# Nanobody swaps on an acyl carrier protein from Streptosporangiales

The binder, a nanobody, covers a mostly nonpolar face of the target: one long helix, the loop before it, and a short strand that runs into another helix. Acidic residues dot the rim. Acyl carrier proteins ferry acyl chains between enzymes on a flexible arm attached to a serine. All structures and binding effects here are computed, not measured.

Target, acyl carrier protein: MSPSEENVTAELMTFVRTRFLDGDPGGELEETSPLLEWGVLDSINSAVLLTFLNERWGDDVDLETIAARDFATVRGIAAMICARSAYPRSATSRSSSATS

Starting nanobody: EVQLVESGGGLVQPGGSLRLSCAASGVTFRPNAIGWFRQAPGKGREFVATHSNEGGGVRTNYADSVKGRFTISRDNAGNSVYLQMNSLRAEDTAVYYCLFLDLDFSPGGYFRRYWGQGTQVTVSS

Predicted structure:
């Protein structure tokens, strides 16, 4: 499995903990924590997070449109980034399917 | 469908002031954020300020480099946002871009980013 998903998850956990939760002194954040339901990701925090994602991974990953459901947890965001990273040659991927 | 038109840039002396405007059309009235980013020659886009009216009131956020000097505001009647820039410095020289976030938090919703064309701000004596 991709080691980058674990690394992306760890980076995102640090970012959310630091930028939105004052370091998470209670240790309550988990990668499955429901960020939208907790109110952590309001409009401003979503803007900040989307900007970070684009700065960190935007050269390799198209982040112009993101499904809200993919934004609900750190795990979901990391999975989305890794899945979109598998598209760097999407035409090549389709050609491989067609030849099989 | 969302269109953003920036205006108000120009040449200004250090210590001077400018007011940037961003007019948005084709937007929805879901929870949205509008903001300003800037790009100096040879650099990436840098966050400047955002404005959101979600969560029971007006919320703003500023980059540390502009706090106390820049003020973002949003017009009550529509989808325009303003950036009042005071005490301008040479390092504020950049193309300033308006950013609109169309955030649909519903289960089938999407988050989308829209950028304007940019307006040049040059701070020079």
């Amino acid at each position: 499995m991709s080691p980058s998903e674990e690394n992306v998850t760890a980076e995102l956990m640090t970012f959310v903990r630091t930028r939105f939760l004052d370091g998470d002194p209670g240790g309550e954040l988990e990668e499955t924590s429901p960020l939208l339901e907790w109110g952590v990701l309001d409009s401003i925090n979503s803007a900040v997070l989307l900007t970070f994602l684009n700065e960190r991974w935007g050269d390799d990953v198209d982040l112009e449109t993101i499904a809200a459901r993919d934004f609900a947890t750190v795990r979901g965001i990391a999975a989305m980034i890794c899945a979109r990273s598998a598209y760097p040659r999407s035409a090549t991927s389709r050609s491989s399917s067609a030849t099989s | 469908e969302v269109q953003l038109v920036e205006s108000g840039g120009g040449l200004v002396q250090p210590g001077g002031s400018l007011r940037l405007s961003c007019a948005a059309s084709g937007v929805t009235f879901r929870p949205n954020a509008i903001g300003w980013f800037r790009q100096a020659p040879g650099k990436g886009r840098e966050f400047v300020a955002t404005h959101s009216n979600e969560g029971g009131g007006v919320r703003t956020n500023y980059a540390d480099s502009v706090k106390g000097r820049f003020t973002i505001s949003r017009d009550n009647a529509g989808n325009s946002v303003y950036l009042q820039m005071n005490s301008l410095r040479a390092e504020d020289t950049a193309v300033y871009y308006c950013l609109f976030l169309d955030l649909d938090f519903s289960p089938g919703g999407y988050f989308r980013r829209y950028w304007g064309q940019g307006t040049q701000v040059t701070v020079s004596s």

Numbering runs sequentially along each chain, so it doesn't follow antibody schemes. In the starting model, CDR3 does most of the work. Its Phe111 pairs backbone to backbone with target Ile66 and rests against Ala68 and Phe71, while Phe105 covers Leu36. In CDR2, Glu54 hydrogen-bonds to Ser43 and Arg59 forms a salt bridge with Asp42.

Each mutant is compared with the baseline, the best design so far. A mutant that ranks higher becomes the new baseline; otherwise its swaps are dropped.

## p.Asn32Gln, p.Arg59Thr, p.Phe111Tyr and p.Arg112Leu

This mutant changes one CDR1 residue, one in CDR2 and two in CDR3. Asn32 only grazes target Ser43, and Arg112 grazes Glu64 and Thr65. Arg59 and Phe111 hold the contacts described above.

Predicted binding is reduced, and the baseline stays. The model finds no reliable placement for this mutant, so no new contacts can be read. Losing the charge pairing with Asp42 may contribute, but the four swaps can't be separated.

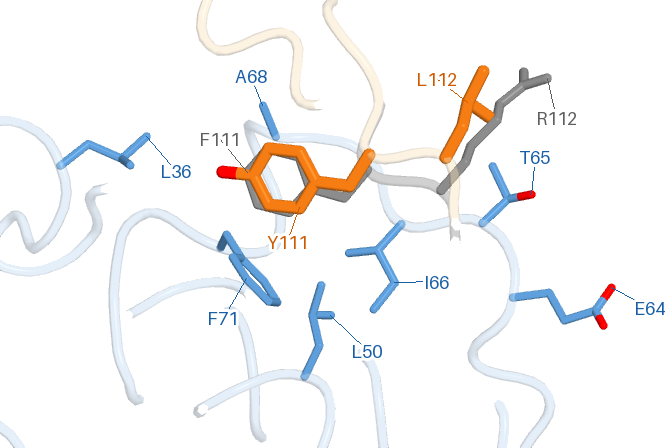
Close-up of p.Phe111Tyr and p.Arg112Leu, old side chains gray and new ones orange, with target residues including Glu64, Ile66, Ala68 and Phe71 in blue. Dashes in these pictures mark polar contacts in a single prediction; only those that persist from model to model count as bonds in the text.

## p.Tyr110Arg

Tyr110, in CDR3, lies against target Thr65 and Ala67. This swap is made alone.

Predicted binding is essentially unchanged, and the baseline stays. Arg110 keeps the contact with Thr65 but loses the one with Ala67. The aromatic ring is probably not essential at this spot.

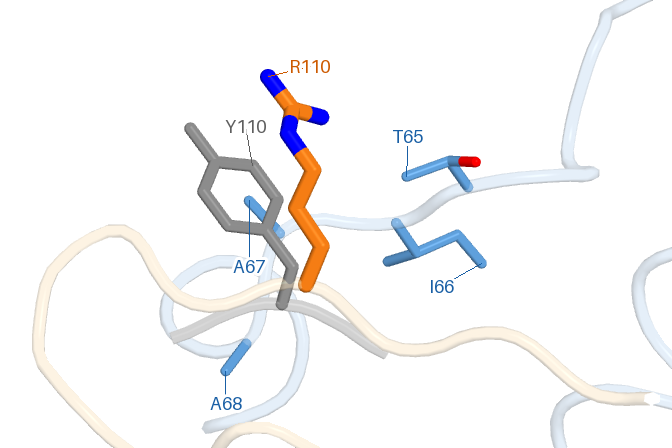
Close-up of p.Tyr110Arg beside target Thr65, Ile66, Ala67 and Ala68.

## p.Phe105Tyr and p.Phe111Leu

Both swaps are in CDR3. Phe105 covers target Leu36; Phe111 has its backbone pairing with Ile66 and its contacts with Ala68 and Phe71.

The mutant ranks far higher and becomes the baseline. Tyr105 still covers Leu36 and adds a hydrogen bond to Ser46. Leu111 keeps every contact Phe111 had, and the binder's Asn61 now reaches Ile44. The added hydroxyl likely helps by meeting a polar serine, though the two swaps are not tested apart.

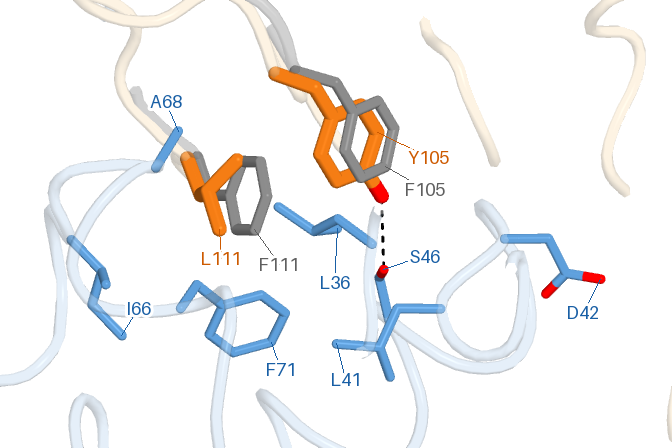
Close-up of p.Phe105Tyr and p.Phe111Leu with target residues including Leu36, Ser46, Ala68 and Phe71.

## p.Glu54Phe, p.Ser106Asp, p.Tyr110Asn and p.Arg113Asn

Glu54, in CDR2, hydrogen-bonds to target Ser43, including its backbone. The other three are in CDR3: Ser106 skims Ala68, Tyr110 lies on Thr65 and Ala67, and Arg113, in the current model, rests on Leu50 and Asn54 and hydrogen-bonds to the backbone of Leu63.

The predicted effect is strongly negative, and the baseline stays. Again the binder has no dependable placement. Phe54 can't replace the hydrogen bonds of Glu54, which is one plausible cause among four swaps.

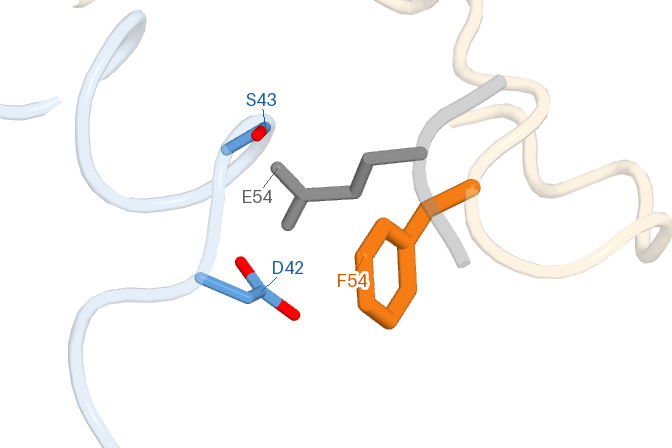
Close-up of p.Glu54Phe, laid onto the earlier design's pose, with target Asp42 and Ser43.

## p.Ser52Ala, p.Leu101Ile, p.Tyr110Glu and p.Arg113Thr

Ser52, in CDR2, sits on target Ile44. In CDR3, Leu101 sits on Ala47, while Tyr110 and Arg113 have the contacts just described.

Predicted binding is improved, and all four swaps are carried forward. Ala52 touches Ser43 as well as Ile44, Ile101 stays on Ala47, and Glu110 keeps Thr65. Thr113 pairs backbone to backbone with Glu64. In the framework, Phe37 and Phe47 gain contacts with Glu55, and Trp115 gains one with Asn54. Removing the serine hydroxyl beside Ile44 may help, but no single swap can take the credit.

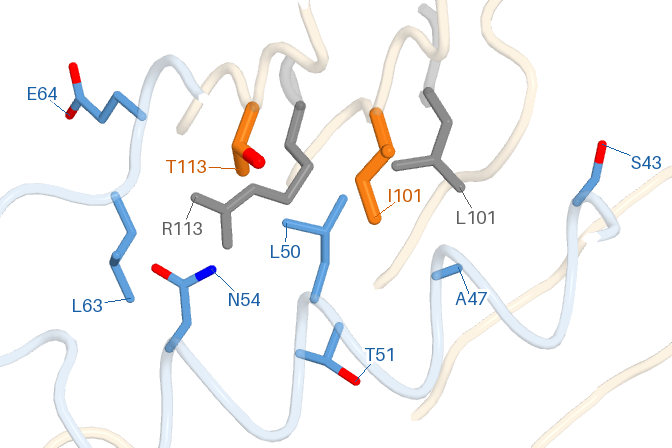
Close-up of p.Leu101Ile and p.Arg113Thr with target residues including Ala47, Leu50, Asn54 and Glu64.

## p.Glu54Asn, p.Tyr105Phe, p.Gly108Tyr and p.Leu111Ile

Glu54 still hydrogen-bonds to the backbone of target Ser43, but it lies near Asp42, which has the same charge. Tyr105 touches Leu36, Leu41 and Phe71 and hydrogen-bonds to Ser46. Gly108 brushes Arg69. Leu111 contacts Leu50, Ala68 and Phe71 and pairs with Ile66.

The mutant ranks lower, and the baseline stays. Asn54 makes only light contact, Phe105 keeps Leu36 alone, Tyr108 finds no lasting partner, and Ile111 retains Ile66 and Phe71. Trp115 also leaves Asn54. Losing the tyrosine hydroxyl, and with it the bond to Ser46, probably contributes.

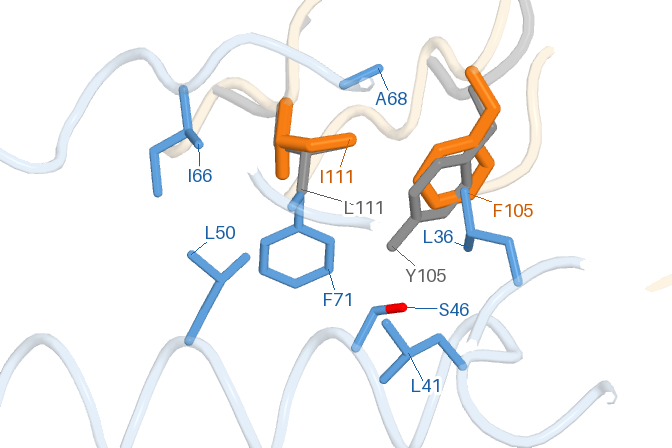
Close-up of p.Tyr105Phe and p.Leu111Ile with target residues including Leu36, Ser46, Ile66 and Phe71.

## p.Tyr105Ala and p.Gly109Ser

Tyr105 has the same contacts as before. Gly109, also in CDR3, pairs backbone to backbone with target Ala68.

By the score, this mutant is far inferior to the baseline, which stays. Its placement is too uncertain to show new contacts. Alanine has neither ring nor hydroxyl, so it likely gives up most of what Tyr105 provides; the effect of Ser109 remains unknown.

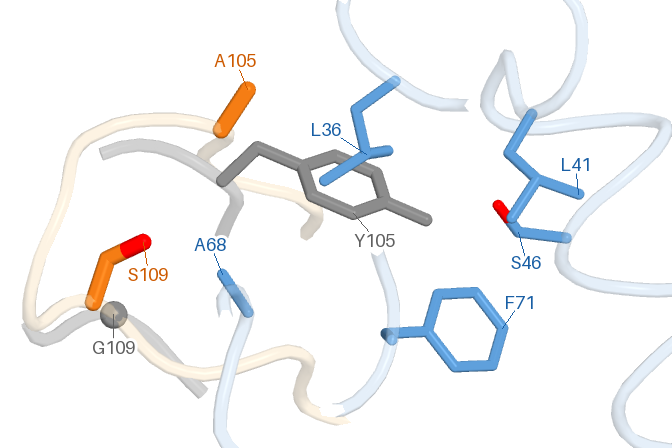
Close-up of p.Tyr105Ala and p.Gly109Ser with target residues including Leu36, Ser46, Ala68 and Phe71.

## p.Arg59Tyr and p.Thr113Ser

Arg59 forms its salt bridge with target Asp42 and also lies on Ile44. Thr113 pairs backbone to backbone with Glu64.

Predicted binding is reduced, and the baseline stays. Tyr59 keeps Ile44 but not the salt bridge, Ser113 keeps its backbone pairing, and Ala52 loses Ser43. The missing positive charge opposite Asp42 is a likely factor.

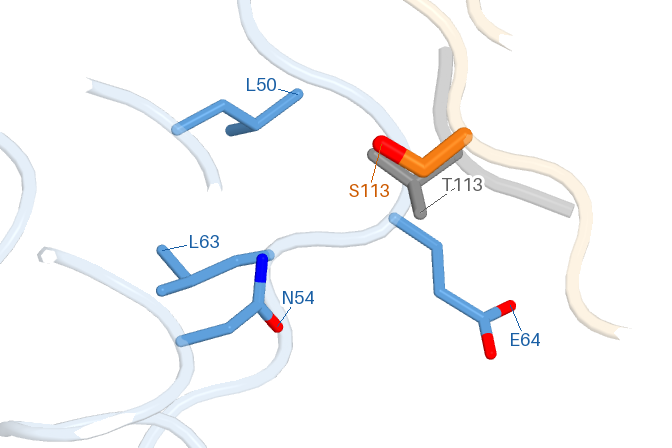
Close-up of p.Thr113Ser with target Leu50, Asn54, Leu63 and Glu64.

## p.Arg59Met and p.Tyr105Val

These swaps return to two familiar positions: Arg59, on target Asp42 and Ile44, and Tyr105, on Leu36, Leu41, Phe71 and Ser46.

The mutant ranks far lower, leaving the baseline in place. Met59 holds on to Ile44 and Val105 to Leu36, but the salt bridge and the hydrogen bond both disappear, and Glu54 no longer rests on Ser43. Neither new side chain can replace the lost polar contacts, which probably matters here.

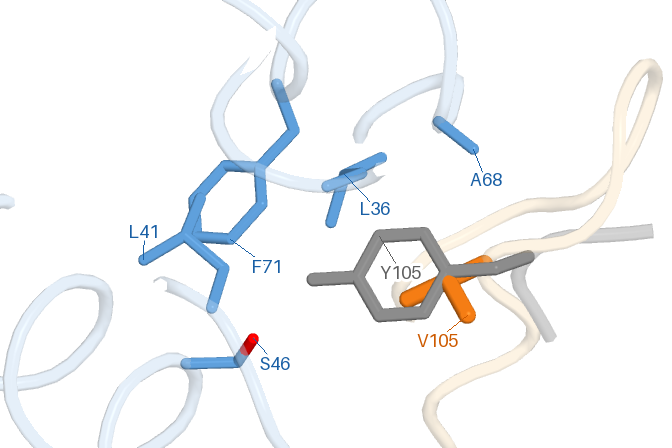
Close-up of p.Tyr105Val with target residues including Leu36, Ser46, Ala68 and Phe71.

## p.Ile34Met

Ile34, in CDR1, has no lasting contact with the target. It is the only residue changed.

The predicted effect is positive, and Met34 joins the baseline. Met34 doesn't touch the target either, so direct contacts don't explain the gain. Glu54 does move away from Asp42, and easing that like-charge repulsion may be part of it.

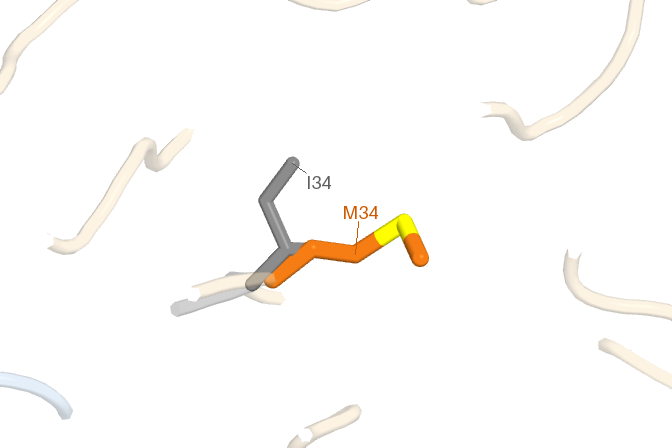
Close-up of p.Ile34Met, with no target residue close enough to be drawn.

## p.Asn32His and p.Glu110Asp

Asn32 grazes target Ser43, and Glu110 rests on Thr65.

Predicted binding is greatly reduced, and the baseline stays. His32 has no steady contact, while Asp110 still reaches Thr65. Elsewhere, Tyr105 leaves Ala68, Trp115 leaves Glu64, and Glu54 is again close to Asp42. That renewed repulsion may contribute, but the contacts hardly account for so large a drop.

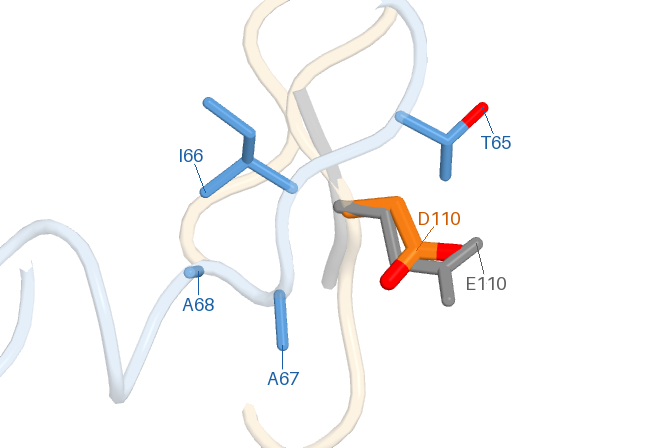
Close-up of p.Glu110Asp with target Thr65, Ile66, Ala67 and Ala68.

## p.Ile101Leu

Ile101, in CDR3, lies on target Ala47 and Leu50. This single swap restores the leucine of the starting design.

The mutant ranks far lower, and the baseline keeps Ile101. Leu101 touches the same two residues, but Phe37 loses Asn54, Tyr105 loses Ala68 and Trp115 loses Glu64. The two side chains are equally greasy, so their different branching is the likelier cause.

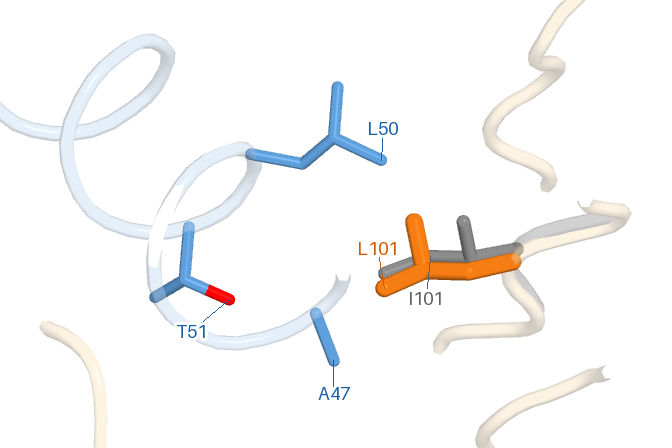
Close-up of p.Ile101Leu with target Ala47, Leu50 and Thr51.

## p.Asn32Phe and p.Leu99Phe

Asn32 again has its slight contact with target Ser43. Leu99, in CDR3, just reaches Thr51.

By the score, the mutant is inferior, and the baseline stays. Phe99 makes fuller contact with Thr51, but Phe32 finds no steady partner and Glu54 returns to the neighborhood of Asp42. That like-charge proximity may outweigh the extra contact.

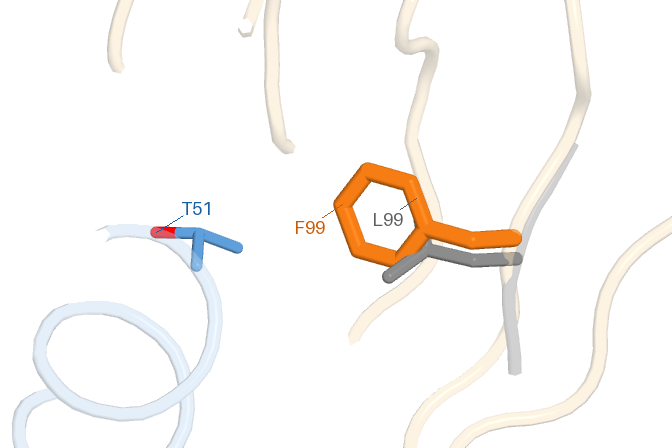
Close-up of p.Leu99Phe with target Thr51.

## p.Thr50Val

Thr50, in CDR2, lightly touches target Ile44 and Thr51. Nothing else changes.

Predicted binding is improved, and Val50 enters the baseline. Val50 sits firmly on Ala47 and Thr51, and Phe47 gains contact with Glu55. Replacing a hydroxyl with a methyl group likely suits nonpolar Ala47.

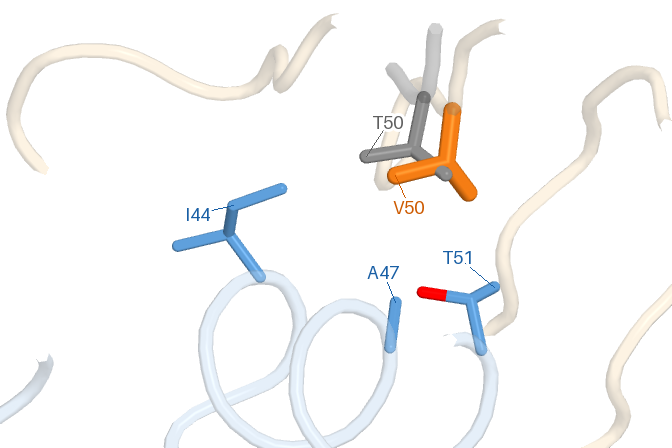
Close-up of p.Thr50Val with target Ile44, Ala47 and Thr51.

## p.Tyr105Gly and p.Thr113Leu

Tyr105 now touches target Leu36, Ser46, Ala68 and Phe71, with its hydrogen bond to Ser46. Thr113 has its backbone pairing with Glu64.

The predicted effect is strongly negative, and the baseline stays. The whole binder shifts. Gly105 has no steady contact, Leu113 moves onto Leu50 and Ile66, and Phe37 trades Thr51, Asn54 and Glu55 for Leu63. Arg45 gains a salt bridge with Glu64. Glycine has no side chain to anchor this region, a probable reason for the shift.

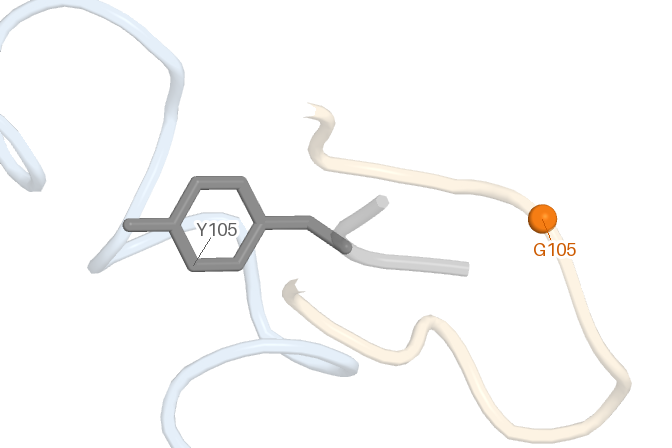
Close-up of p.Tyr105Gly, the old binder laid onto the new pose, with no target residue close enough to be drawn.

## p.Arg59Leu, p.Leu99Ala, p.Ile101Leu and p.Tyr105Ala

In the current model Arg59 only skims target Ile44, and Leu99 does the same at Thr51. Ile101 sits on Ala47 and Leu50, and Tyr105 has the contacts just listed.

This mutant ranks far below the baseline, which stays. The binder shifts again: Leu59 still skims Ile44, Leu101 keeps its partners, Ala99 has none, and Ala105 scarcely reaches Leu36. Arg45 loses its links to Gly58 and Asp59. Trimming Tyr105 to a small side chain likely contributes.

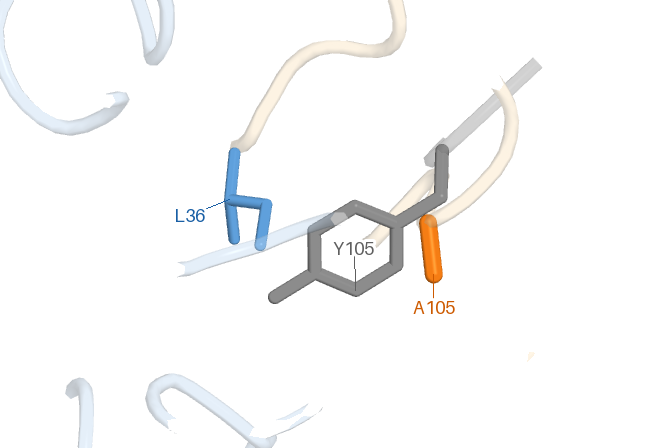
Close-up of p.Tyr105Ala, the old binder laid onto the new pose, with target Leu36.

## p.Ile101Val and p.Leu111Arg

Ile101 rests on target Ala47 and Leu50. Leu111 touches Ala68 and Phe71 and pairs with Ile66.

Predicted binding is greatly reduced, and the baseline stays. The model settles on no trustworthy placement. Arg111 would bring a charge to a nonpolar patch, which is the likelier problem, although Val101 isn't tested alone.

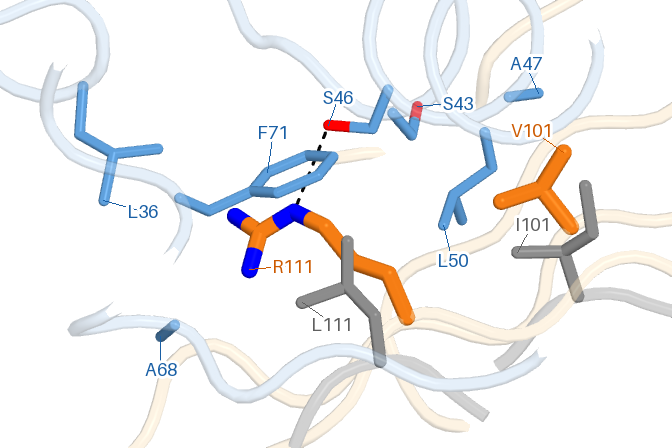
Close-up of p.Ile101Val and p.Leu111Arg with target residues including Ala47, Leu50, Ala68 and Phe71.

## p.Pro31Ala, p.Leu103Phe, p.Glu110Gln and p.Thr113Phe

Pro31, in CDR1, grazes target Ser43. In CDR3, Leu103 lies on Ser43 and Ser46, Glu110 on Thr65, and Thr113 pairs with Glu64.

The mutant ranks lower, and the baseline stays. Ala31 and Gln110 keep their contacts, Phe103 adds Ala47, and Phe113 adds Leu50, Thr51 and Asn54 while keeping its backbone pairing. Yet Arg112 loses Thr65 and Trp115 loses Asn54. The bulk of the new rings may disturb these neighbors.

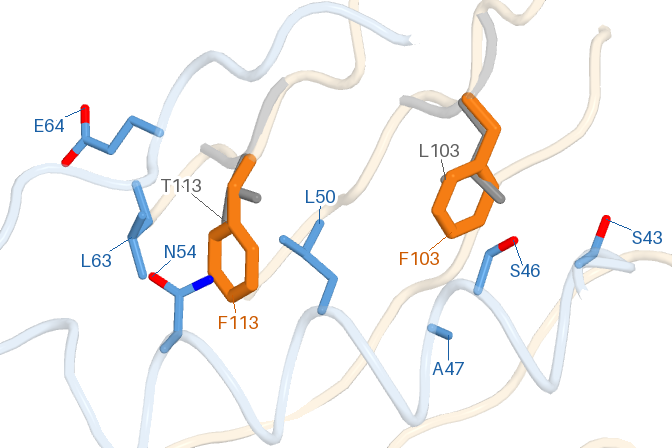
Close-up of p.Leu103Phe and p.Thr113Phe with target residues including Ser46, Ala47, Leu50 and Glu64.

## p.Ala52Ile and p.Glu54Asn

Ala52 sits on target Ser43 and Ile44, and Glu54 lightly touches Ser43.

The mutant is far inferior by the score, and the baseline stays. Ile52 leaves Ser43 for Ala47, and Asn54 skims Ser43 and Ile44. Meanwhile, Val50 loses Ala47 and Asn61 loses Val48. The larger Ile52 probably crowds Val50 off Ala47.

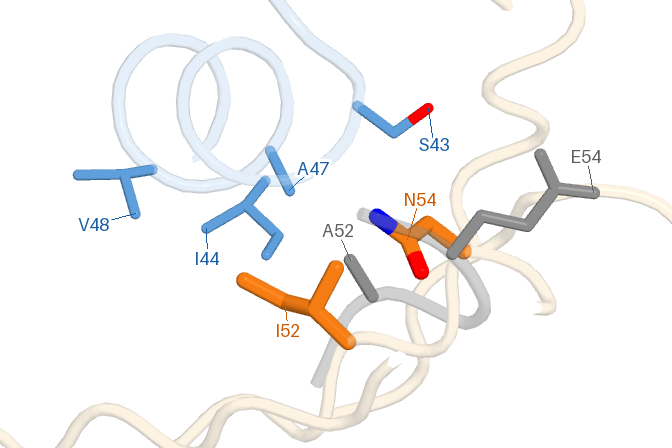
Close-up of p.Ala52Ile and p.Glu54Asn with target Ser43, Ile44, Ala47 and Val48.

## The final design

The overall best is the baseline set by p.Thr50Val. It also carries p.Ile34Met, p.Ser52Ala, p.Leu101Ile, p.Phe105Tyr, p.Tyr110Glu, p.Phe111Leu and p.Arg113Thr, and it ranks far higher than the start.

Final nanobody: EVQLVESGGGLVQPGGSLRLSCAASGVTFRPNAMGWFRQAPGKGREFVAVHANEGGGVRTNYADSVKGRFTISRDNAGNSVYLQMNSLRAEDTAVYYCLFIDLDYSPGGELRTYWGQGTQVTVSS

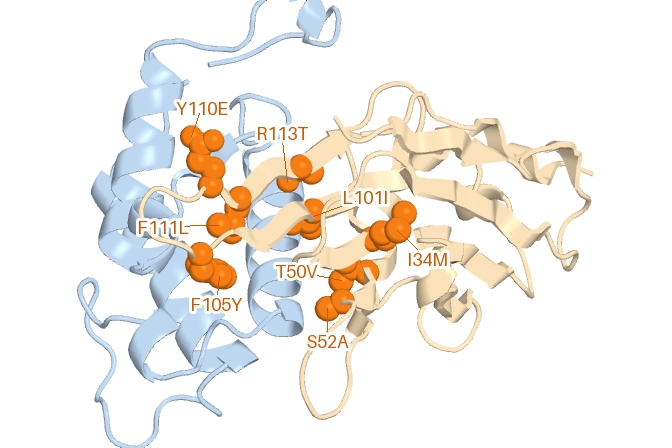
The whole final complex, target pale blue and binder pale orange, with the side chains that differ from the start as orange spheres.

## What this target wants from a binder

The predictions favor a tyrosine at position 105, where a ring meets Leu36 and Phe71 and a hydroxyl meets Ser46. Phe, Ala, Val and Gly all appear in lower-ranked mutants, though always with other swaps. Position 111 favors leucine against Ala68 and Phe71; Ile and Arg there also come in lower-ranked combinations.

Along the target helix, the clearest evidence comes from single swaps: Ile101 is preferred to Leu, and Val50 to Thr. Ala52 fits beside them, while a larger Ile looks risky. Met34 helps without touching the target, so buried positions deserve attention too.

At the edges, Thr113 offers a backbone pairing with Glu64, and the Ser, Leu and Phe mutants rank lower. Position 110 accepts Tyr or Arg equally in the starting design; Glu belongs to the final design, but its own effect is unproven. Keeping Arg59 and Glu54 looks prudent, since every mutant that replaces either ranks lower, always alongside other swaps. Arg45 adds a salt bridge with Asp59.

The predictions advise against a charge at position 111, a small side chain at 105, and added bulk that gains contacts at the expense of its neighbors.